# Reading a nanobody interface with a Pseudomonas DUF3509 protein

The target, a DUF3509 domain-containing protein from Pseudomonas: MSTPLSADAASKILVDAFQPLGCVVSSGADGHDLALGVVDAQGKTLYTEEQLGEADYADPLRLAGYIGTVRSELESRGQTLDSWQMPFITDPDALPPPVFN

The starting binder, a nanobody of 124 residues: EVQLVESGGGVVQPGGSLRLSCAASGFTSKVPVMYWYRQAAGIERELIASIFGNIQLYYVDSVKGRFTISRDNSENTMYLQMNSLRAEDTGLYYCAALDRPGGFYDDDDDFLYWGQGTLVTVSS

This is the structural model for those sequences.
């Protein structure tokens, strides 16, 4: 069984999952859930999730499935995304920080 | 119903600073998306910055490094700090918001709410 992802590790994965679209991730009010927003290059909001719970982001398989679902729907709505696969994680805390300011 | 009220506009010299406020109420969304737009005379309204909850989402290139969007979740107020102002920044500045549960957004902007605007004049 793999080690559960921390919120910080899951956030780093999410930020990079929708390239070339922008993605920002923040902690929820209680500090355990994640919220995320996906935006195009012109600043148009394409997708938001207000509450991604630990049950959904801490399990790498569930997180990958979630990302795949969102990516597939964005593509069906006309977006072109870069190829992506769930990272091979030997150290979840080693992932780069979000680059989107 | 969502209501947005801008304030903080005024007259300032080039190189000066202003801070705009947008007092917001009536959101049903837990983490709304909020925006600043501006409109100069004779041109279309321009999106200049947006924020998701309290995390900056987008800046148009012409304001990057000079403007900072922020939001105080506890007071439900969004701000735009404008530094190094230029004559071309003159215009009517609008607060706007999307208030719907999360999900996928279409090209249709039917869920946008708008404030009344606050005037910023940068003149030498």
């Amino acid at each position: 069984m793999s080690t559960p992802l921390s919120a910080d590790a899951a956030s780093k994965i999410l930020v990079d999952a929708f390239q070339p679209l922008g993605c920002v991730v923040s902690s929820g009010a209680d500090g355990h859930d994640l919220a995320l927003g996906v935006v195009d290059a012109q600043g148009k909001t394409l997708y938001t999730e207000e509450q991604l719970g630990e049950a959904d982001y801490a399990d790498p398989l569930r997180l990958a499935g979630y990302i795949g679902t969102v990516r597939s729907e964005l593509e069906s709505r006309g977006q072109t995304l870069d190829s992506w696969q769930m990272p091979f994680i030997t150290d979840p805390d080693a992932l780069p920080p979000p680059v989107f300011n | 119903e969502v209501q947005l009220v801008e304030s903080g506009g005024g007259v300032v010299q080039p190189g000066g600073s202003l801070r705009l406020s947008c007092a917001a109420s009536g959101f049903t969304s837990k983490v709304p998306v909020m925006y600043w737009y501006r409109q100069a005379a004779g041109i279309e309204r321009e999106l200049i910055a947006s924020i998701f909850g309290n995390i900056q989402l987008y800046y148009v290139d012409s304001v990057k490094g000079r403007f900072t969007i922020s939001r105080d979740n506890s007071e439900n107020t969004m701000y735009l700090q404008m530094n190094s102002l230029r004559a071309e920044d003159t215009g009517l500045y609008y607060c706007a918001a999307l208030d719907r549960p999360g999900g996928f957004y279409d090209d249709d902007d039917d869920f946008l709410y708008w404030g009344q605007g606050t005037l910023v004049t940068v003149s030498s």

The site centres on the target's strands, at Val24 to Ser26, Ala35 to Val39 and Leu46 to Glu49. Around them lie the loop from Ala41 to Thr45, the loop residue Glu50, and a helix bearing Val70, Glu73, Leu74 and Arg77. The binder's CDR1 reaches Glu50 and Thr45, its CDR2 lies across the strands, and its CDR3 pairs with the backbone of Leu46 and Thr48 while also touching the helix.

Every structure and outcome here is computed, and none is measured. Numbering runs sequentially along each chain, with no antibody scheme. Each trial edits the best design so far, called the baseline.

## CDR3 along the target's strand

What is the expected outcome of Y105W, relative to the starting baseline?

Result: Binding is likely to be greatly impaired, and the baseline stays. The binder's Tyr105 lies against the target from Thr45 to Thr48 and hydrogen-bonds to Thr48. Tryptophan keeps the backbone bond to Leu46 but loses Thr48, and the salt bridge from binder Asp107 to target Lys44 also goes. The larger ring, lacking a hydroxyl, seems a poor match for this stretch.

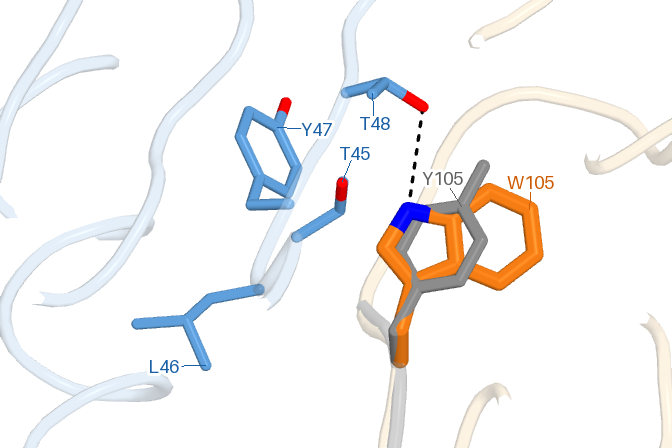
Y105W beside target Thr45, Leu46, Tyr47 and Thr48, with the old side chain gray, the new one orange and the target's residues blue. These views use one predicted model apiece and draw its polar contacts as dashes; only those that persist from model to model count as bonds in the text.

Does the G103K variant gain or lose affinity?

Result: It gains predicted affinity and becomes the baseline. The binder's Gly103 offers only a backbone hydrogen bond to target Thr48. Lysine keeps that bond, rests against Tyr47 and forms a salt bridge with Glu49, so the gain plausibly comes from using surface that glycine leaves bare. Binder Lys30, Val33 and Ile55 also pick up packing.

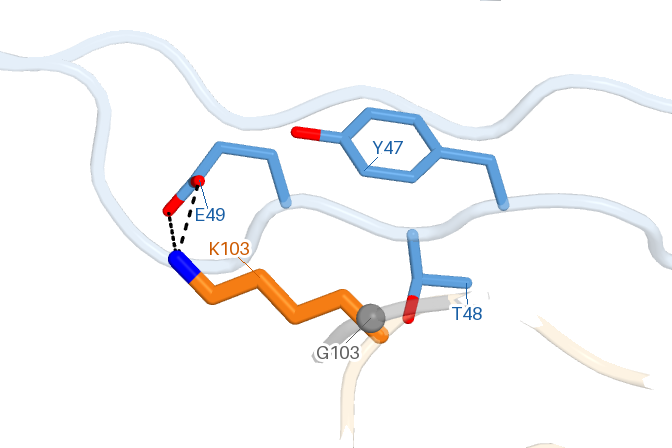
G103K with target Tyr47, Thr48 and Glu49.

## The strand face and its rim

How does V31S/I55L alter the interaction?

Result: The modelled interaction is enhanced, and both edits carry forward. In CDR1, Ser31 stays against target Glu50 and adds a hydrogen bond that valine's side chain cannot make. In CDR2, Leu55 keeps target Val24 and Leu36 while trading Ser26 and Ala35 for Val25. Both changes make chemical sense, but they arrive together, so neither can claim the credit.

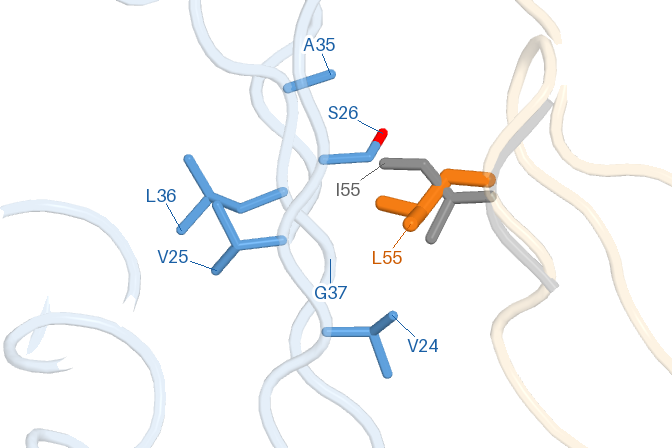
I55L among target Val24 to Ser26 and Ala35 to Gly37.

What should we expect from Q56P/K103R?

Result: Binding is likely comparable, and neither edit is kept. Binder position 56 only grazes target Val24, whether it is glutamine or proline. Arg103 reproduces lysine's contacts, including the salt bridge to target Glu49, and its extra packing against Thr48 brings no evident benefit.

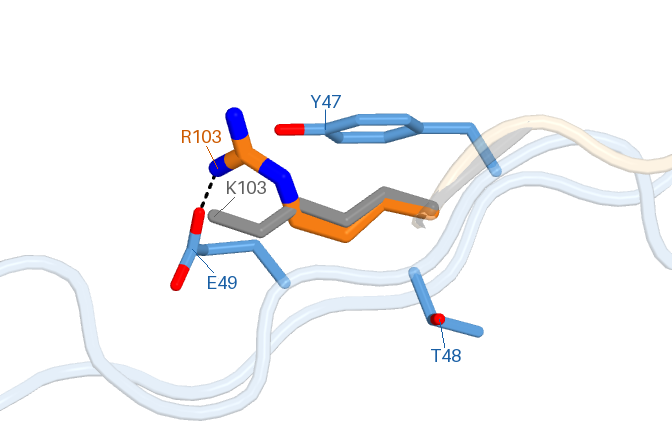
K103R with target Tyr47, Thr48 and Glu49.

Does S31K/L57T gain or lose affinity?

Result: It loses a great deal of predicted affinity and is set aside. In the baseline, Ser31 bonds to target Glu50, and Leu57 covers target Gly37 and Val39. Lysine near a glutamate might look attractive, while threonine is shorter and more polar than leucine. The variant cannot be placed reliably on the target, however, so there are no new contacts to show which edit is responsible.

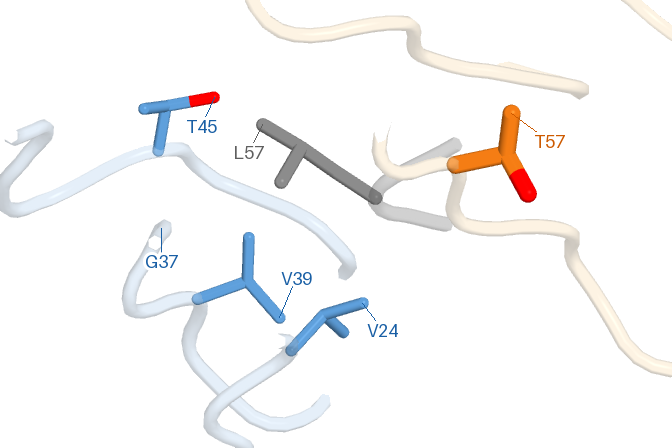
L57T, with the variant laid onto the earlier design's pose, near target Val24, Gly37, Val39 and Thr45.

What does L55K do to the interaction?

Result: The predicted interaction is diminished, so Leu55 stays. Lysine still reaches target Val24 and Val25 but exchanges Leu36 for Ser26. Contacts also shift at binder Lys30 and Phe52, and Ser31 loses its hydrogen bond to target Glu50. A charged side chain probably suits this largely nonpolar patch less well than leucine does.

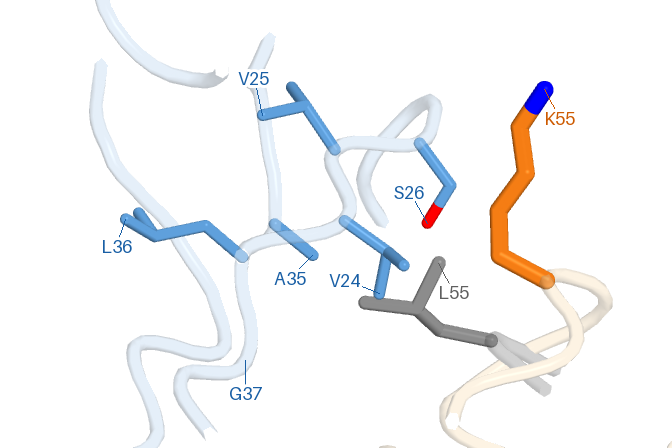
L55K among target Val24 to Ser26 and Ala35 to Gly37.

## The Gln42 loop and positions outside the contact surface

How is Y58F expected to compare with the baseline?

Result: It is likely comparable, and Tyr58 is retained. Either ring at this CDR2 position sits against Gln42 and Gly43 in the target's loop, which suggests that the hydroxyl contributes little.

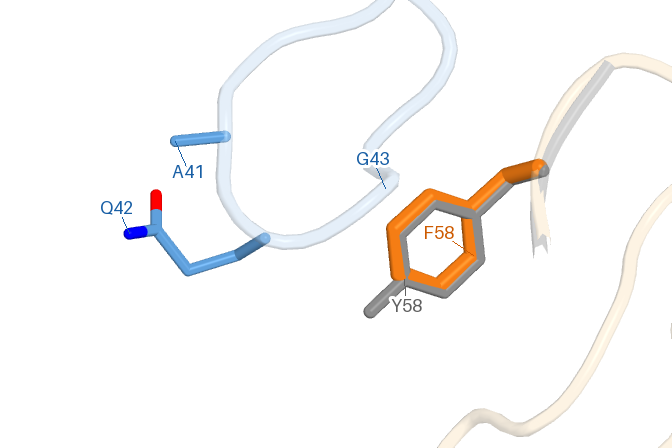
Y58F beside target Ala41, Gln42 and Gly43.

Does affinity rise or fall with N54G/L98D?

Result: Predicted affinity rises, and both edits join the baseline. Neither position 54 in CDR2 nor position 98 in CDR3 is in lasting contact with the target, before or after. Binder Val33 even loses its packing against target Thr45, and binder Asp106 its salt bridge to Arg77. The contacts do not explain the gain. An effect on loop shape is possible, from either edit or both.

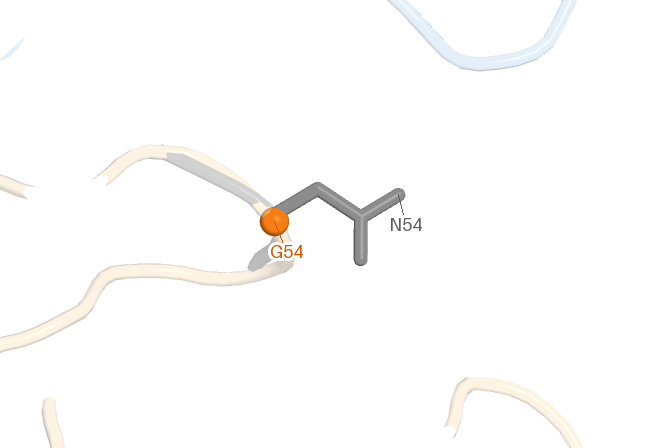
N54G, with no target residue near enough to be drawn.

How does V33A/Y58T change the interaction?

Result: The computed interaction is sharply diminished, and the baseline holds. Binder position 33, in CDR1, makes only glancing contact either way. Thr58 keeps target Gly43 but no longer reaches Gln42. In CDR3, Asp106 regains its salt bridge to target Arg77 while Asp107 loses its own to Lys44. Removing the ring at 58 is a plausible cause, though V33A may share the blame.

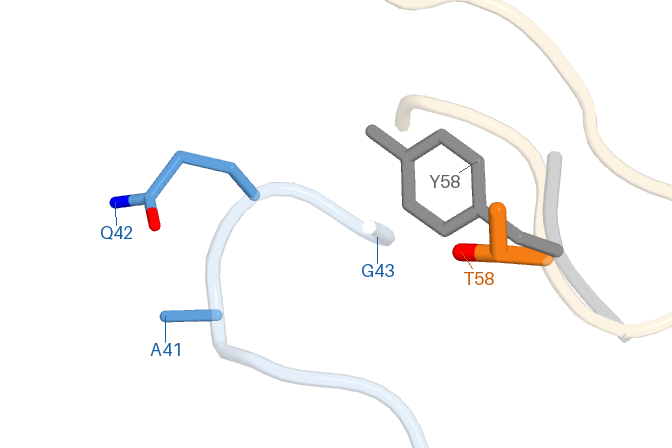
Y58T beside target Ala41, Gln42 and Gly43.

## CDR1 and CDR2 over the strands

What outcome would you expect for Y35S/L57T?

Result: Binding is likely to be severely impaired, and the pair is dropped. Binder Ser35 loses the hydrogen bond that tyrosine makes to target Thr45, and Thr57 leaves target Gly37 and Val39, merely brushing Gly43. The binder shifts, so that its Ser29 replaces Ser31 at target Glu50 and its framework Leu47 comes away from Gly43. The longer side chains may help to seat the binder, but their roles are not separated here.

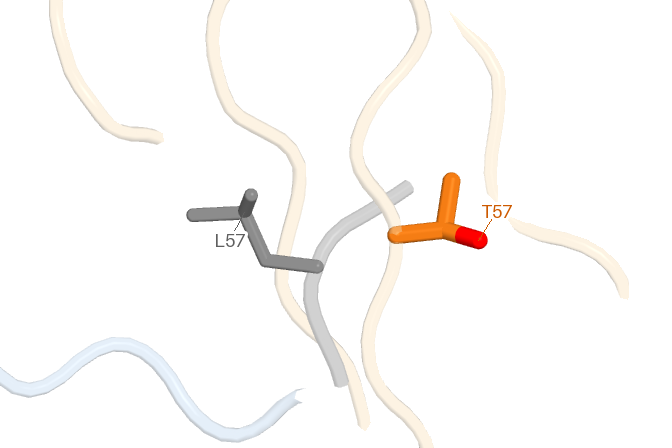
L57T, with the old binder laid onto the new pose and no target residue near enough to be drawn.

Does F52W/L55G gain or lose affinity?

Result: It is predicted to lose heavily, and neither edit is kept. In the baseline, Phe52 lies against target Thr48, Glu49 and Glu50, and Leu55 against target Val24 and Leu36. The edits enlarge one side chain and remove the other, and no dependable bound arrangement emerges. Crowding, lost hydrophobic packing or both could be at work.

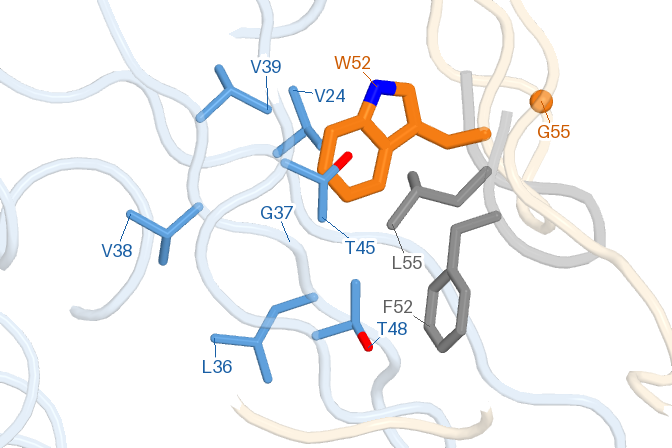
F52W/L55G with target residues including Val24, Leu36, Val39, Thr45 and Thr48.

## The acidic rim and the Gln42 loop

How does K103Q alter the interaction?

Result: It leaves the predicted interaction about the same, and Lys103 stays. Glutamine keeps the packing against target Tyr47 and the backbone pairing with Thr48. It hydrogen-bonds to Glu49 in place of the salt bridge and adds a bond to the Thr48 backbone, while binder Tyr105 loses its packing against Tyr47. Since lysine, arginine and glutamine fare alike, length and a polar tip appear to matter more than charge.

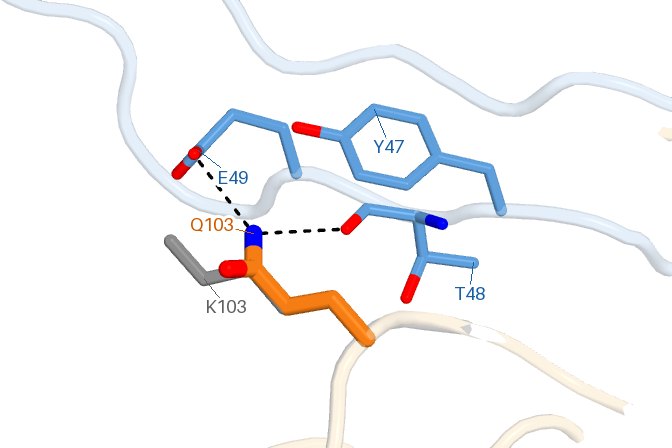
K103Q with target Tyr47, Thr48 and Glu49.

What is expected of Y58F now that the baseline includes N54G/L98D?

Result: Binding is again likely comparable, and the edit is not adopted. Phenylalanine meets target Gln42 and Gly43 as tyrosine does, so the hydroxyl looks dispensable in this background too.

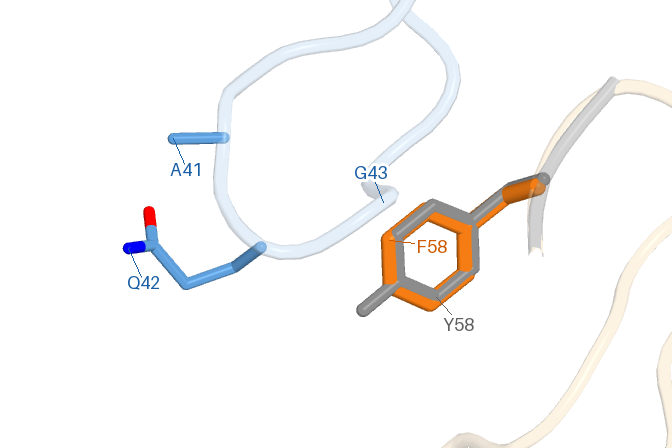
Y58F with target Ala41, Gln42 and Gly43.

Is affinity gained or lost with S31D/Y58I?

Result: Much of the predicted affinity is lost, and the baseline stands. Aspartate brings a negative charge to where binder Ser31 bonds with target Glu50, and isoleucine replaces the ring lying on target Gln42 and Gly43. Repulsion and poorer packing are reasonable guesses, but the modelled complex is too uncertain to check either.

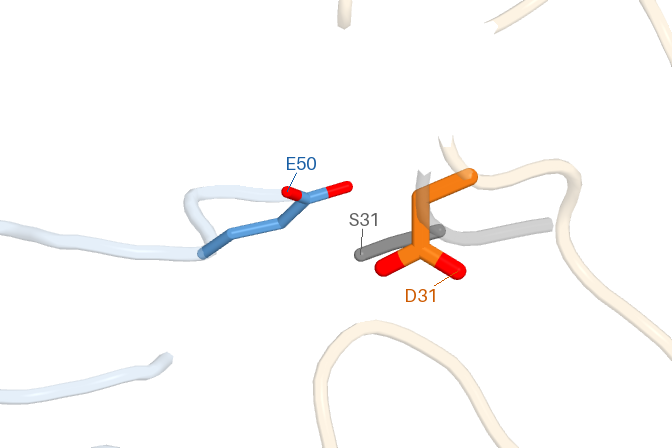
S31D beside target Glu50.

## CDR3 and the surface around Thr45

What is the expected outcome of G102T/D109G?

Result: Binding is likely comparable, and the baseline is unchanged. Neither CDR3 position holds a consistent contact with the target in either version, which may be why the binder tolerates added bulk at one and a lost charge at the other.

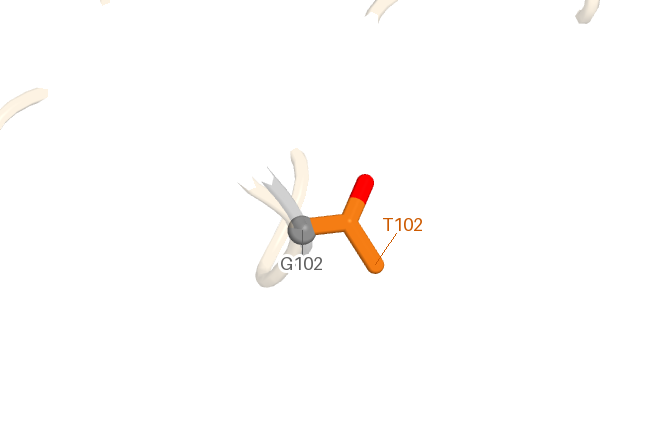
G102T, with no target residue near enough to be drawn.

Does V33L/Y105Q gain or lose affinity?

Result: It loses predicted affinity and is not carried forward. Binder Gln105 keeps target Thr45 and Leu46, including the backbone bond, but gives up Tyr47 and Thr48. Binder Leu33 now presses against Thr45, while Tyr35 loses its hydrogen bond to that same residue. The salt bridge from binder Asp106 to target Arg77 returns without making up the difference. Losing the tyrosine at 105 probably matters, though the two edits are not isolated.

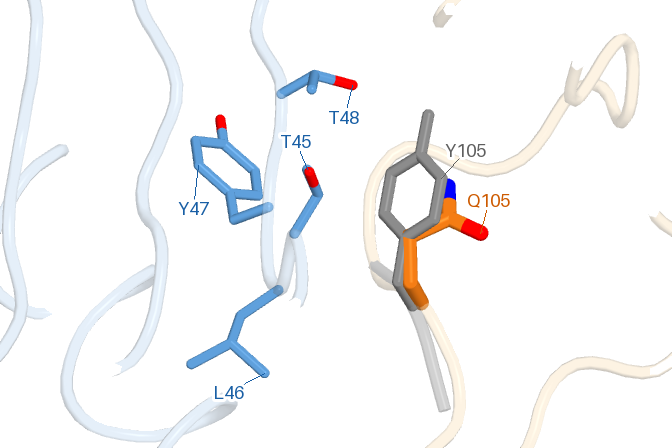
Y105Q beside target Thr45, Leu46, Tyr47 and Thr48.

How does V33Y alone alter the interaction?

Result: The modelled interaction is greatly diminished, so Val33 stays. Valine only skims target Thr45 and Thr48, which might suggest space to fill. With tyrosine, however, the binder finds no convincing placement. The likeliest inference is that there is too little room for an aromatic ring.

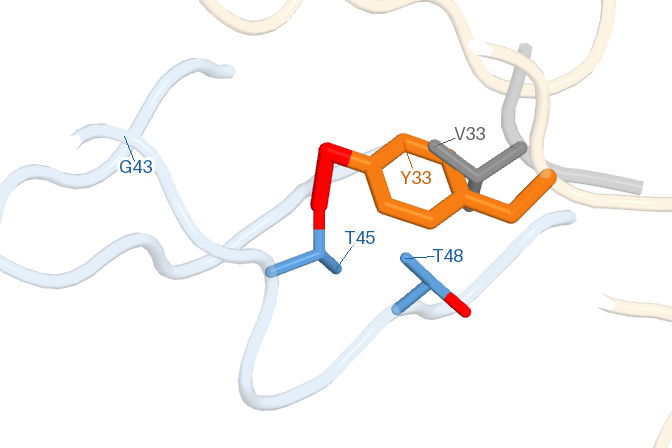
V33Y with target Gly43, Thr45 and Thr48.

How should V33N/Y58T compare with the baseline?

Result: Binding is likely to be greatly impaired, and the pair is discarded. Binder Asn33 scarcely reaches target Thr48, and Thr58 loses hold of the Gln42 loop. The binder shifts, giving up the packing of Ser31 against target Glu50 and the hydrogen bond from Tyr105 to target Thr48, although Asp106 regains Arg77. Every variant without a ring at 58 fares badly, but each carries a second edit, so the need for that ring remains an inference.

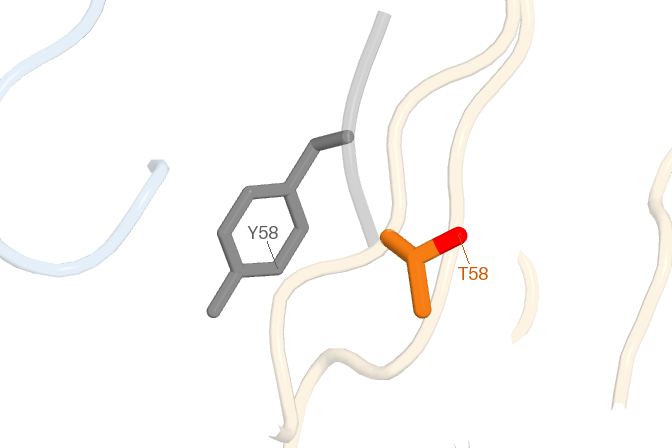
Y58T, with the old binder laid onto the new pose and no target residue near enough to be drawn.

## The whole interface

The best design of the series carries V31S/N54G/I55L/L98D/G103K. It is predicted to bind far better than the start, and its interface is modelled with confidence.

Its sequence: EVQLVESGGGVVQPGGSLRLSCAASGFTSKSPVMYWYRQAAGIERELIASIFGGLQLYYVDSVKGRFTISRDNSENTMYLQMNSLRAEDTGLYYCAADDRPGKFYDDDDDFLYWGQGTLVTVSS

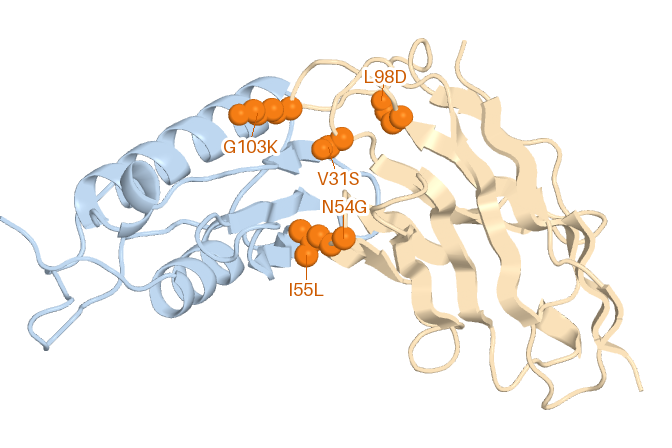
The whole final complex, with the target pale blue, the binder pale orange and the side chains that differ from the start as orange spheres.

So what does this target want from a binder? The predictions favor a CDR3 that pairs with the backbone of target Leu46 and Thr48, with tyrosine at 105 and a long, polar-tipped side chain at 103 reaching target Tyr47 and Glu49. Binder Phe104 lies between Tyr47 and the target's helix, and Asp107 pairs with target Lys44, though no trial tests either.

In CDR2, the favored design has Phe52, Leu55 and Leu57 as nonpolar cover for the strands, and an aromatic ring at 58 against target Gln42 and Gly43. In CDR1, it has Ser31 bonding to target Glu50, Tyr35 bonding to target Thr45, and a compact valine at 33. Binder Gly54 and Asp98 are favored as a pair, for reasons the contacts do not reveal.

The predictions argue directly against tryptophan at 105, lysine at 55 and tyrosine at 33. From paired edits, and so with less certainty, they also discourage placing a charge at 31, enlarging Phe52, shortening Tyr35, Leu55 or Leu57, and removing the ring at 58 or 105.